Q: How does a nanobody grip a helical surface where nonpolar side chains lie among acidic ones? Covering the first kind is favorable, but the second are costly to take out of water without a polar partner. The target is a HEAT repeat protein from Listeria fleischmannii.

Target sequence: MLFRRKSFRSSRSRVSRGLNESDELVRIAAIEIIQEQKDLRQLTKIMELLKNDENELVRCFAGEAIGVLSENLIEFLEERIPFEVDSLALVGIYSSLYKLGRKEYLIPLLTLLKDDYHIMVIRTIIALKEILSLENQDLIFEAITRLKSQDLPVSINDALARCFPENHA

Starting nanobody: EVQLVESGGGLVQPGGSLRLSCAASDYISNTVFMGWYRQAPGKGREFVAAIFSGGSTRYADSVKGRFTISRDNSKNTVYLQMNSLRAEDTAVYYCAAQPIYSAGKNYWGQGTQVTVSS

The two are predicted to dock like this:
């Protein structure tokens, strides 16, 4: 048990440096680890990534992480919406606003399932699984069932199978 | 589909004021936000101000303290009061709306010219 504490500090330093790497996949991986570890010390850097990162998928993951790492950033998240026209970042922003109690963002999030951009649909499926609850499940399951009835790319079907396996019956 | 019609642009001296109006064809309460953007010659369209469905407002840093966005739900109209105008405020001003049922997509008006010139 004692040896676990020292490994966490070393991992945190590597993860923090990953936020500055030129490869967006490395930045995304760093954001995901920070979110999983709930490392609140990185919150200011995550906020900076949502505002300034050139890559919309990085901004999507940054937006999602804020809803996990903070209870107080509703205004910050809302302020980003006008800057994110037709952007993957809206998946992260809407899902985090919903997690933080702004339930009116469920409908805007659900409409992103209709986007022509397959990555938008995939990120939305994942976000919907993360917010799924007894209160919202009827709306989410209705939208997912409608999506499943379509002739879909393999990548979208894989996301659906992972996040919403057929278990309604 | 939302249709947006701007009015109120014109020529004004530095330090002057203008009020822009944007009438919407759909209820403005059915939007994530309504707002104003502007485009100066040779530049991209930039954010100016937004009013969200819950009434909160947001401004670009360059206009904060000088511009005020507001709405009148009974007239289905959003306004931009522009005070202390400067030459760099010269642009075509566009009204925008992001409907809750078409999230992520903006609908745009045709634009109204604001010119600030001494």
């Amino acid at each position: 048990m004692l040896f676990r504490r020292k490994s966490f500090r070393s991992s945190r330093s590597r993860v923090s440096r990953g936020l500055n790497e030129s490869d967006e996949l490395v930045r995304i991986a760093a954001i995901e680890i920070i979110q999983e570890q709930k490392d609140l010390r990185q919150l200011t850097k995550i906020m900076e990534l949502l505002k300034n990162d050139e890559n919309e998928l990085v901004r999507c993951f940054a937006g999602e992480a804020i809803g996990v790492l903070s209870e107080n950033l509703i205004e910050f998240l809302e302020e980003r919406i006008p800057f994110e026209v037709d952007s993957l970042a809206l998946v992260g922003i809407y899902s985090s606003l919903y997690k933080l109690g702004r339930k009116e963002y469920l409908i805007p999030l659900l409409t992103l399932l209709k986007d022509d951009y397959h990555i938008m649909v995939i990120r939305t499926i994942i976000a919907l699984k993360e917010i799924l609850s007894l209160e919202n499940q009827d709306l989410i399951f209705e939208a997912i069932t409608r999506l499943k009835s379509q002739d879909l790319p393999v990548s979208i079907n894989d996301a659906l199978a992972r996040c919403f396996p057929e278990n309604h019956a | 589909e939302v249709q947006l019609v701007e009015s109120g642009g014109g020529l004004v001296q530095p330090g002057g004021s203008l009020r822009l109006s944007c009438a919407a064809s759909d209820y403005i309460s059915n939007t994530v936000f309504m707002g104003w953007y502007r485009q100066a010659p040779g530049k991209g369209r930039e954010f100016v101000a937004a009013i969200f469905s819950g009434g909160s407002t947001r401004y670009a840093d360059s206009v904060k303290g000088r511009f005020t966005i507001s709405r009148d739900n009974s007239k289905n109209t959003v306004y931009l009061q522009m005070n202390s105008l400067r030459a760099e405020d010269t642009a075509v001003y566009y009204c925008a709306a992001q409907p809750i049922y078409s999230a992520g997509k903006n609908y745009w008006g045709q634009g109204t010219q604001v010119t600030v010139s001494s």

A: A structure prediction model supplies every structure and binding outcome here, so none is a measurement. Numbering runs sequentially along each chain, not by an antibody scheme. At the start, binder F33, F47 and F52 gather around target P82, while CDR3 reaches target D86, Y94, P108 and D115. Each mutant is compared with its parent, the best design up to that point.

Q: In which direction does A50->G, in the binder's CDR2, push predicted binding?

A: Downward, so the parent stays. Alanine only grazes target P82, and glycine makes no lasting contact. Binder F33 also loses target I81, although new contacts appear elsewhere. The methyl group may help support neighboring side chains, or glycine may loosen the backbone.

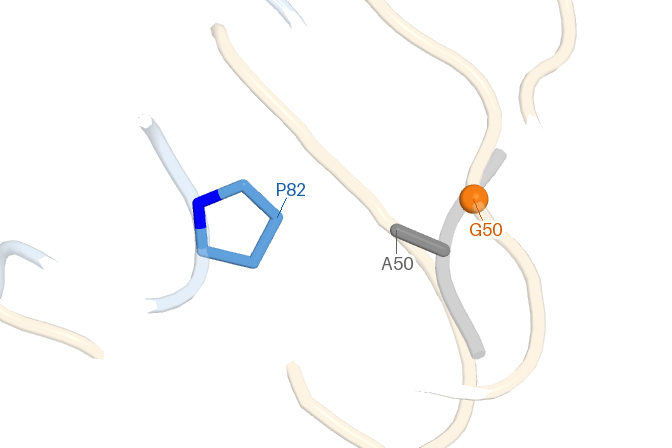
Binder A50->G beside target P82, with the old side chain gray, the new one orange and target residues blue. Only one of the repeated predictions is pictured each time, with dashes for its possible hydrogen bonds; the discussion ignores those that don't recur across predictions.

Q: Is F52->H in CDR2, with A103->W in CDR3, harmful or helpful to the complex?

A: Very harmful in the prediction, and neither is kept. In the parent, binder F52 lies against target E78, I81 and P82, and binder A103 against target Y94 and P108. The mutant cannot be placed reliably. Tryptophan may be too bulky for alanine's place, but the two effects are not separated.

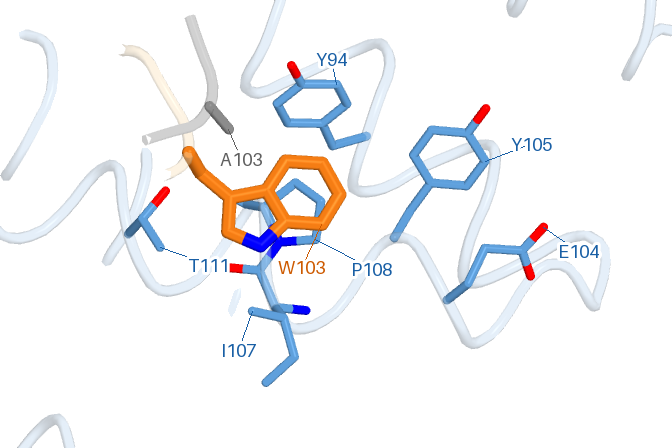
Binder A103->W laid onto the parent's pose, near target Y94, P108 and T111.

Q: Is the mutant with V32->R, A103->V and K105->Y a gain or a loss for binding?

A: A large predicted loss, so it is dropped. The model finds no trustworthy arrangement. Binder V32, in CDR1, normally touches nonpolar target I81 and P108, an awkward setting for a charge. Tyrosine also cannot reproduce the salt bridges from binder K105 to target D86 and D115. Either could matter, as could the branched valine at binder 103.

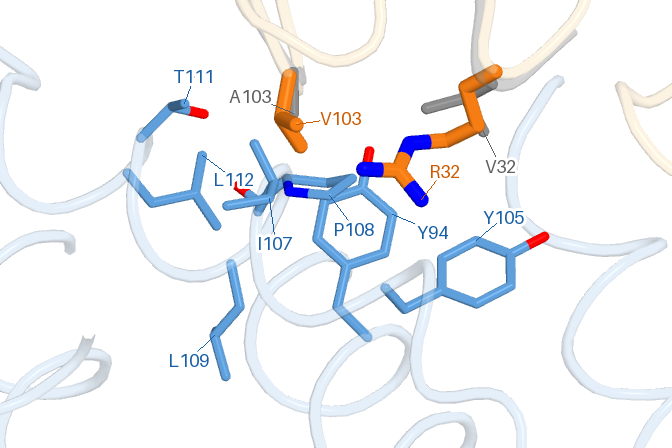
Binder V32->R and A103->V laid onto the parent's pose, near target Y94, P108 and T111.

Q: Which way does Y101->R, in CDR3, move binding?

A: Upward in the prediction, and this mutant becomes the parent. Both side chains merely brush target T111, and binder R58 loses its salt bridge to target E79. The contacts do not explain the gain.

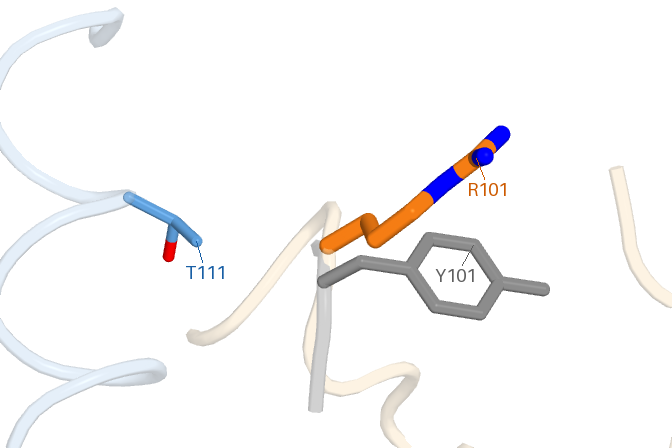
Binder Y101->R beside target T111.

Q: Do V32->I and R58->F together harm or help the complex?

A: They are predicted to help greatly, and both are carried forward. Binder I32 keeps target I81 and P108 and, with one more carbon, reaches target Y94. In CDR2, F58 gives up arginine's salt bridge to target E78 and lies along target E75, E78 and E79. Glutamates have nonpolar stems on which a ring can rest, so fuller packing is a plausible reason, though neither substitution can claim it alone.

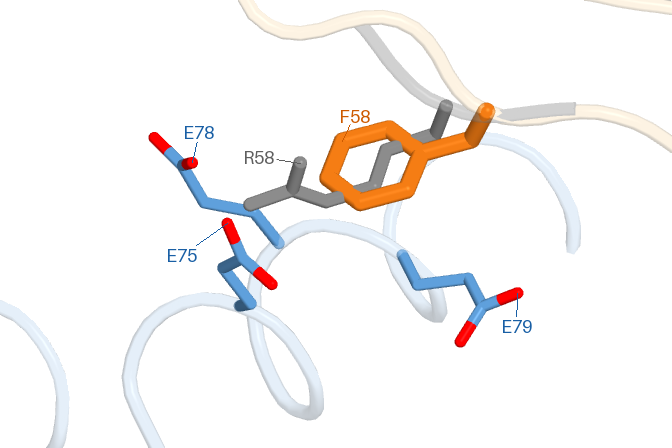
Binder R58->F beside target E75, E78 and E79.

Q: Is F52->G with A103->P a gain or a loss?

A: A large computed loss, leaving the parent unchanged. Glycine abandons the ring's contacts with target E78, I81 and P82. Proline keeps target Y94 and P108 and adds T111 and L112, but binder I100 loses target P108. The missing ring, a constrained CDR3 backbone or both may be responsible.

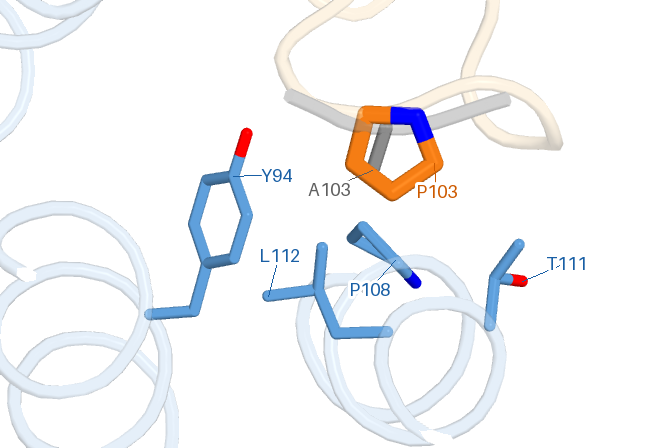
Binder A103->P among target Y94, P108, T111 and L112.

Q: In which direction does Q98->G, in CDR3, push binding?

A: Sharply downward in the model, so glutamine stays. Its hydrogen bond to target Y94 disappears and the nanobody shifts. Binder I32, I100 and A103 lose target I81, P108 and Y94, respectively. This suggests that glutamine helps position the surrounding nonpolar contacts.

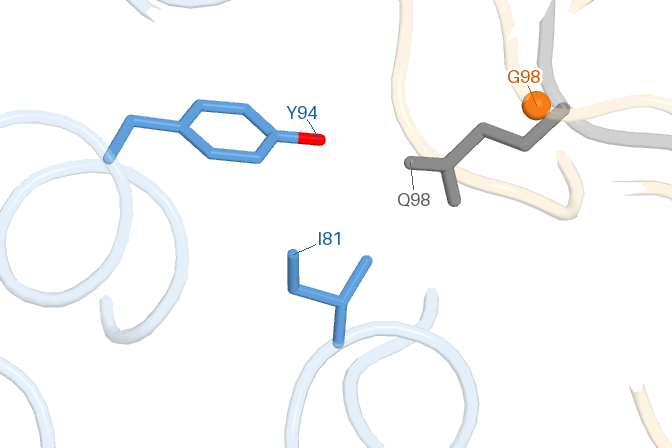
Binder Q98->G near target I81 and Y94.

Q: Is F52->H by itself harmful or helpful?

A: Harmful, by prediction, and it is not kept. Histidine touches target E78 and hydrogen bonds to its backbone, but lets go of target I81 and P82. The smaller, more polar ring apparently gains too little to repay that lost nonpolar cover.

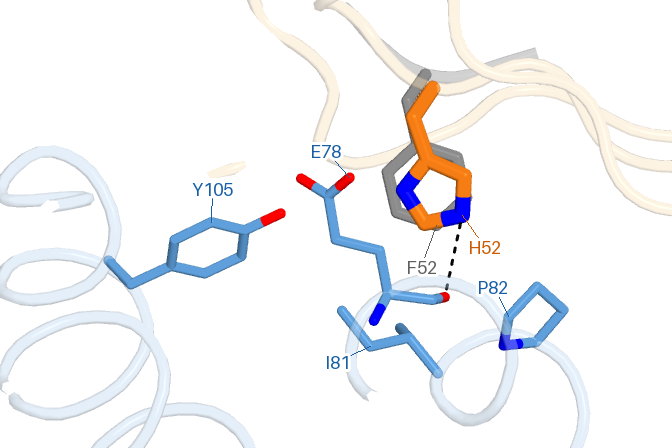
Binder F52->H near target E78, I81, P82 and Y105.

Q: Does binding gain or lose with I32->V, F33->L and G104->Y?

A: It is predicted to lose heavily, and the parent stands. In CDR1, valine gives up target I81 and Y94, while leucine still touches target I81 and P82. In CDR3, tyrosine retains the backbone bond to target D86 and reaches target L112 and D115, but binder K105 loses its salt bridge to that same D115. The new contacts seem not to cover the combined cost.

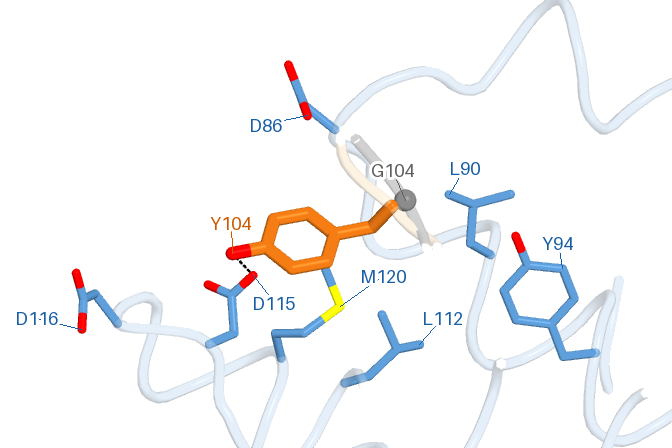
Binder G104->Y near target D86, L112 and D115.

Q: Where does F52->K send binding?

A: Downward in the model, so phenylalanine remains. Lysine forms a salt bridge with target E78 and a hydrogen bond with target Y105, but approaches the like charge of target R102. As with histidine, contact with target I81 and P82 is lost, which points to nonpolar packing as this position's main job.

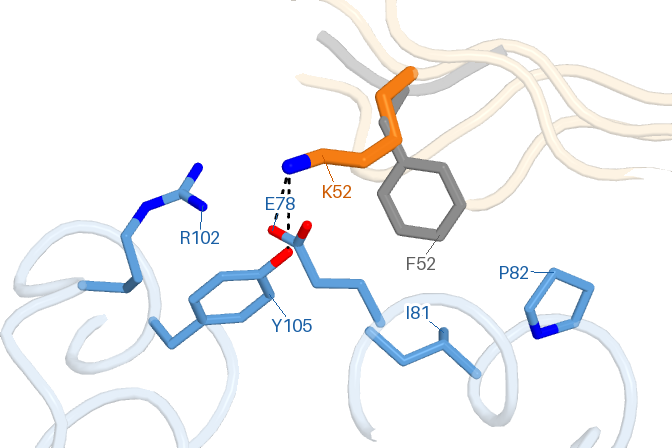
Binder F52->K near target E78, I81, P82, R102 and Y105.

Q: Is F33->R with N106->M harmful or helpful to the complex?

A: Very harmful, the model predicts, and the pair is discarded. In the parent, binder F33 covers target I81 and P82, and N106 in CDR3 touches target V85. A charge would plausibly suit that nonpolar patch poorly, but the mutant's placement is too uncertain to show new contacts.

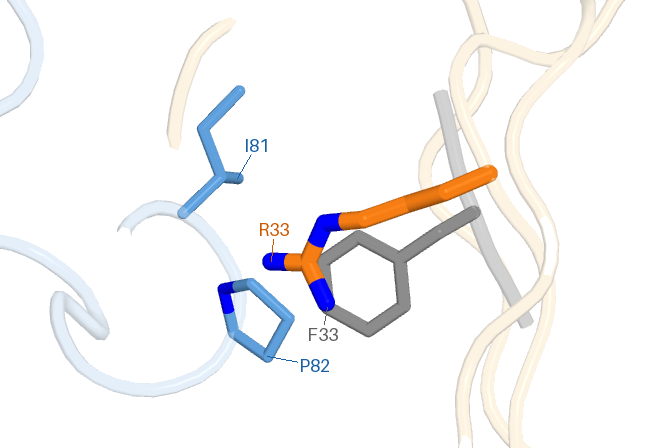
Binder F33->R beside target I81 and P82.

Q: And is F33->V with the same N106->M a gain or a loss?

A: Again a large predicted loss, with no dependable pose and no change of parent. Valine is uncharged, so charge cannot explain both results. Target I81 and P82 may need a broad ring over them, although the shared methionine could also be at fault.

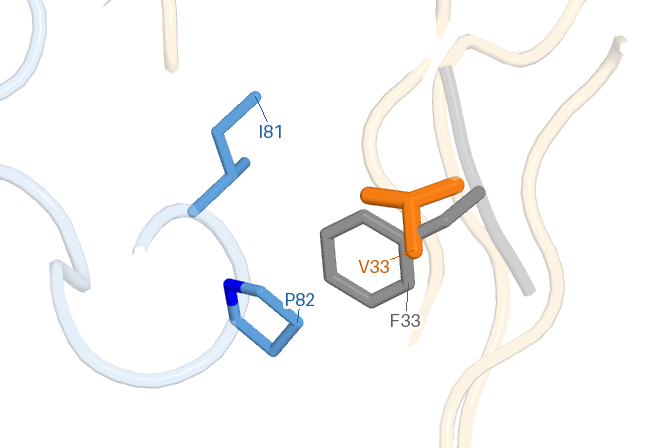
Binder F33->V beside target I81 and P82.

Q: Which way do R101->L and N106->W push binding?

A: Downward, as computed, and neither is retained. Leucine, like arginine, only skims target I107 and T111. Tryptophan spreads beyond target V85 to I81, P82 and E84, while binder G104 and K105 lose their hydrogen bond and salt bridge to target D86. The large ring may be displacing the loop.

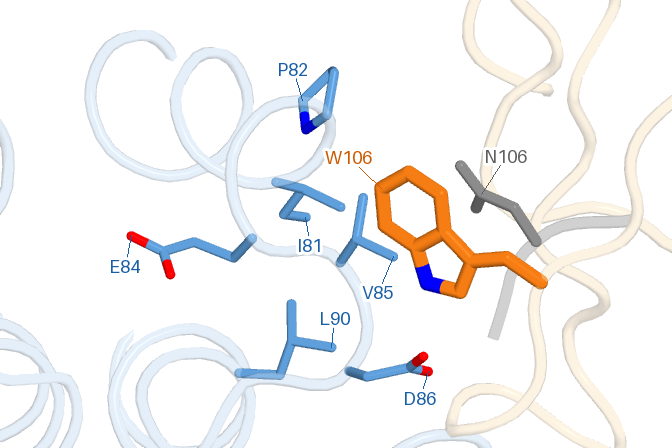
Binder N106->W near target I81, P82, E84, V85 and D86.

Q: Are N30->S, F33->Y and A103->S harmful or helpful together?

A: Helpful in the prediction, and all three enter the parent. Binder position 30, in CDR1, has no persistent target contact either way. Tyrosine preserves the ring over target I81 and P82. Serine trades alanine's packing against target Y94 and P108 for a hydrogen bond to the target T111 backbone, and binder A50 settles against target P82. Which substitution supplies the gain is unresolved.

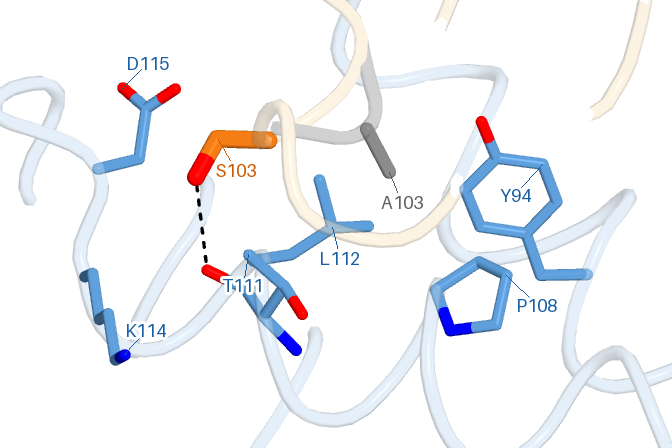
Binder A103->S near target Y94, P108 and T111.

Q: Is the mutant with Y33->V, S56->R and F58->A a gain or a loss?

A: A large modelled loss, so the parent holds. No reliable complex emerges. The mutant removes one ring from target I81 and P82 and another from target E78 and E79, which probably matters more than replacing binder S56, a residue that hardly reaches target E78.

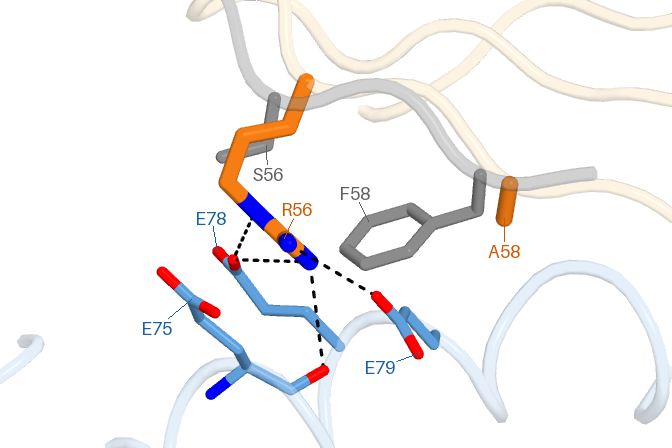
Binder S56->R and F58->A near target E75, E78 and E79.

Q: In which direction does F58->H push binding?

A: Nowhere much; predicted binding stays put, and the parent keeps F58. Histidine still rests on target E79 and replaces packing against target E78 with a hydrogen bond, while binder S56 gains one there too. This acidic edge seems to accept a polar ring more readily than the patch under binder F52 does.

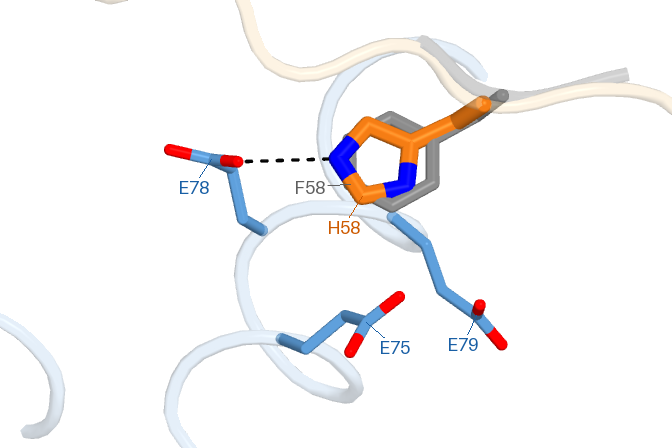
Binder F58->H beside target E75, E78 and E79.

Q: Is S56->R in CDR2, with R101->E in CDR3, harmful or helpful?

A: Neither; the prediction is roughly neutral, and the pair is not adopted. Where serine made little contact, arginine touches target E75 and forms salt bridges with target E78 and E79. Binder 101 switches from target I107 to T111. However, binder A50, F52 and F58 each lose some packing, so gains and losses may cancel.

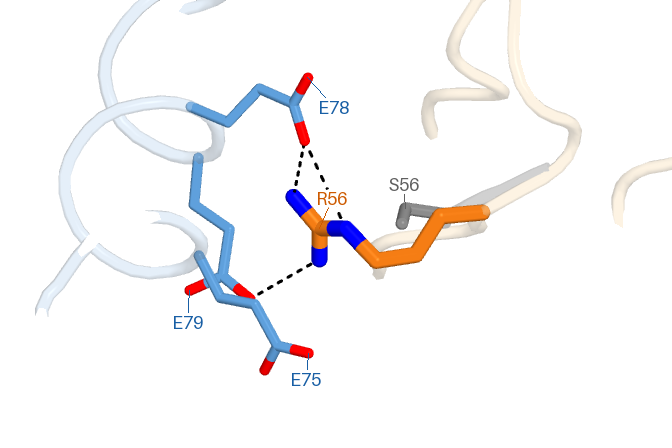
Binder S56->R beside target E75, E78 and E79.

Q: Do Y33->F, F52->H and N106->S add up to a gain or a loss?

A: A large predicted loss, and none is kept. Phenylalanine still covers target I81 and P82, but histidine leaves them, bonding to target E78 and Y105. Serine trades target V85 for hydrogen bonds to target D86. Meanwhile, binder Q98, R101 and S103 lose target Y94, I107 and T111, respectively. F52->H is unfavorable alone in an earlier parent, and a disturbed CDR3 may add to that.

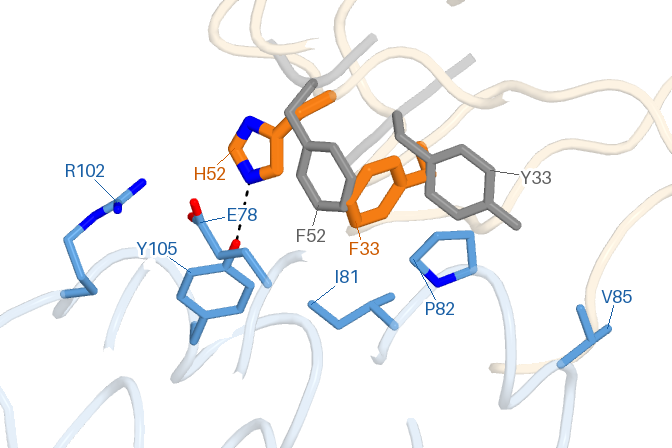
Binder F52->H and Y33->F near target E78, I81, P82 and Y105.

Q: Which design comes out best overall?

A: The one carrying N30->S, V32->I, F33->Y, R58->F, Y101->R and A103->S. Its predicted binding is far better than the starting nanobody's, and its interface is modelled with confidence.

Final sequence: EVQLVESGGGLVQPGGSLRLSCAASDYISSTIYMGWYRQAPGKGREFVAAIFSGGSTFYADSVKGRFTISRDNSKNTVYLQMNSLRAEDTAVYYCAAQPIRSSGKNYWGQGTQVTVSS

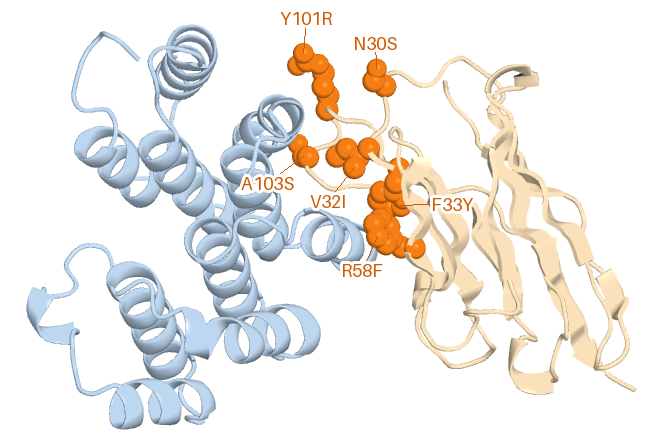
The whole final complex, with the target pale blue, the binder pale orange and side chains that differ from the start as orange spheres.

Q: What does this target want from a binder?

A: The predictions favor aromatic cover around target I81 and P82, supplied by binder Y33, F47 and F52, with binder Y37 bonding to the target backbone. They also favor isoleucine at binder 32, spanning target I81, Y94 and P108, together with a ring at binder 58 against the target's glutamates. Phenylalanine and histidine serve about equally there.

In CDR3, the favored arrangement has binder Q98 bonded to target Y94, the binder G104 backbone bonded to target D86, and binder K105 paired with target D86 and D115. It has a small residue, alanine or serine, at binder 103. Arginine is preferred to tyrosine at binder 101, for unclear reasons.

The predictions argue against glycine at binder 50 or 98, and against histidine or lysine at 52. Less certainly, since these come only in combinations, they discourage removing the ring at binder 33 or adding bulk at 103, 104 or 106. Although the site is acidic, an extra salt bridge or hydrogen bond is not in itself expected to improve binding, especially when it costs packing on target I81 and P82.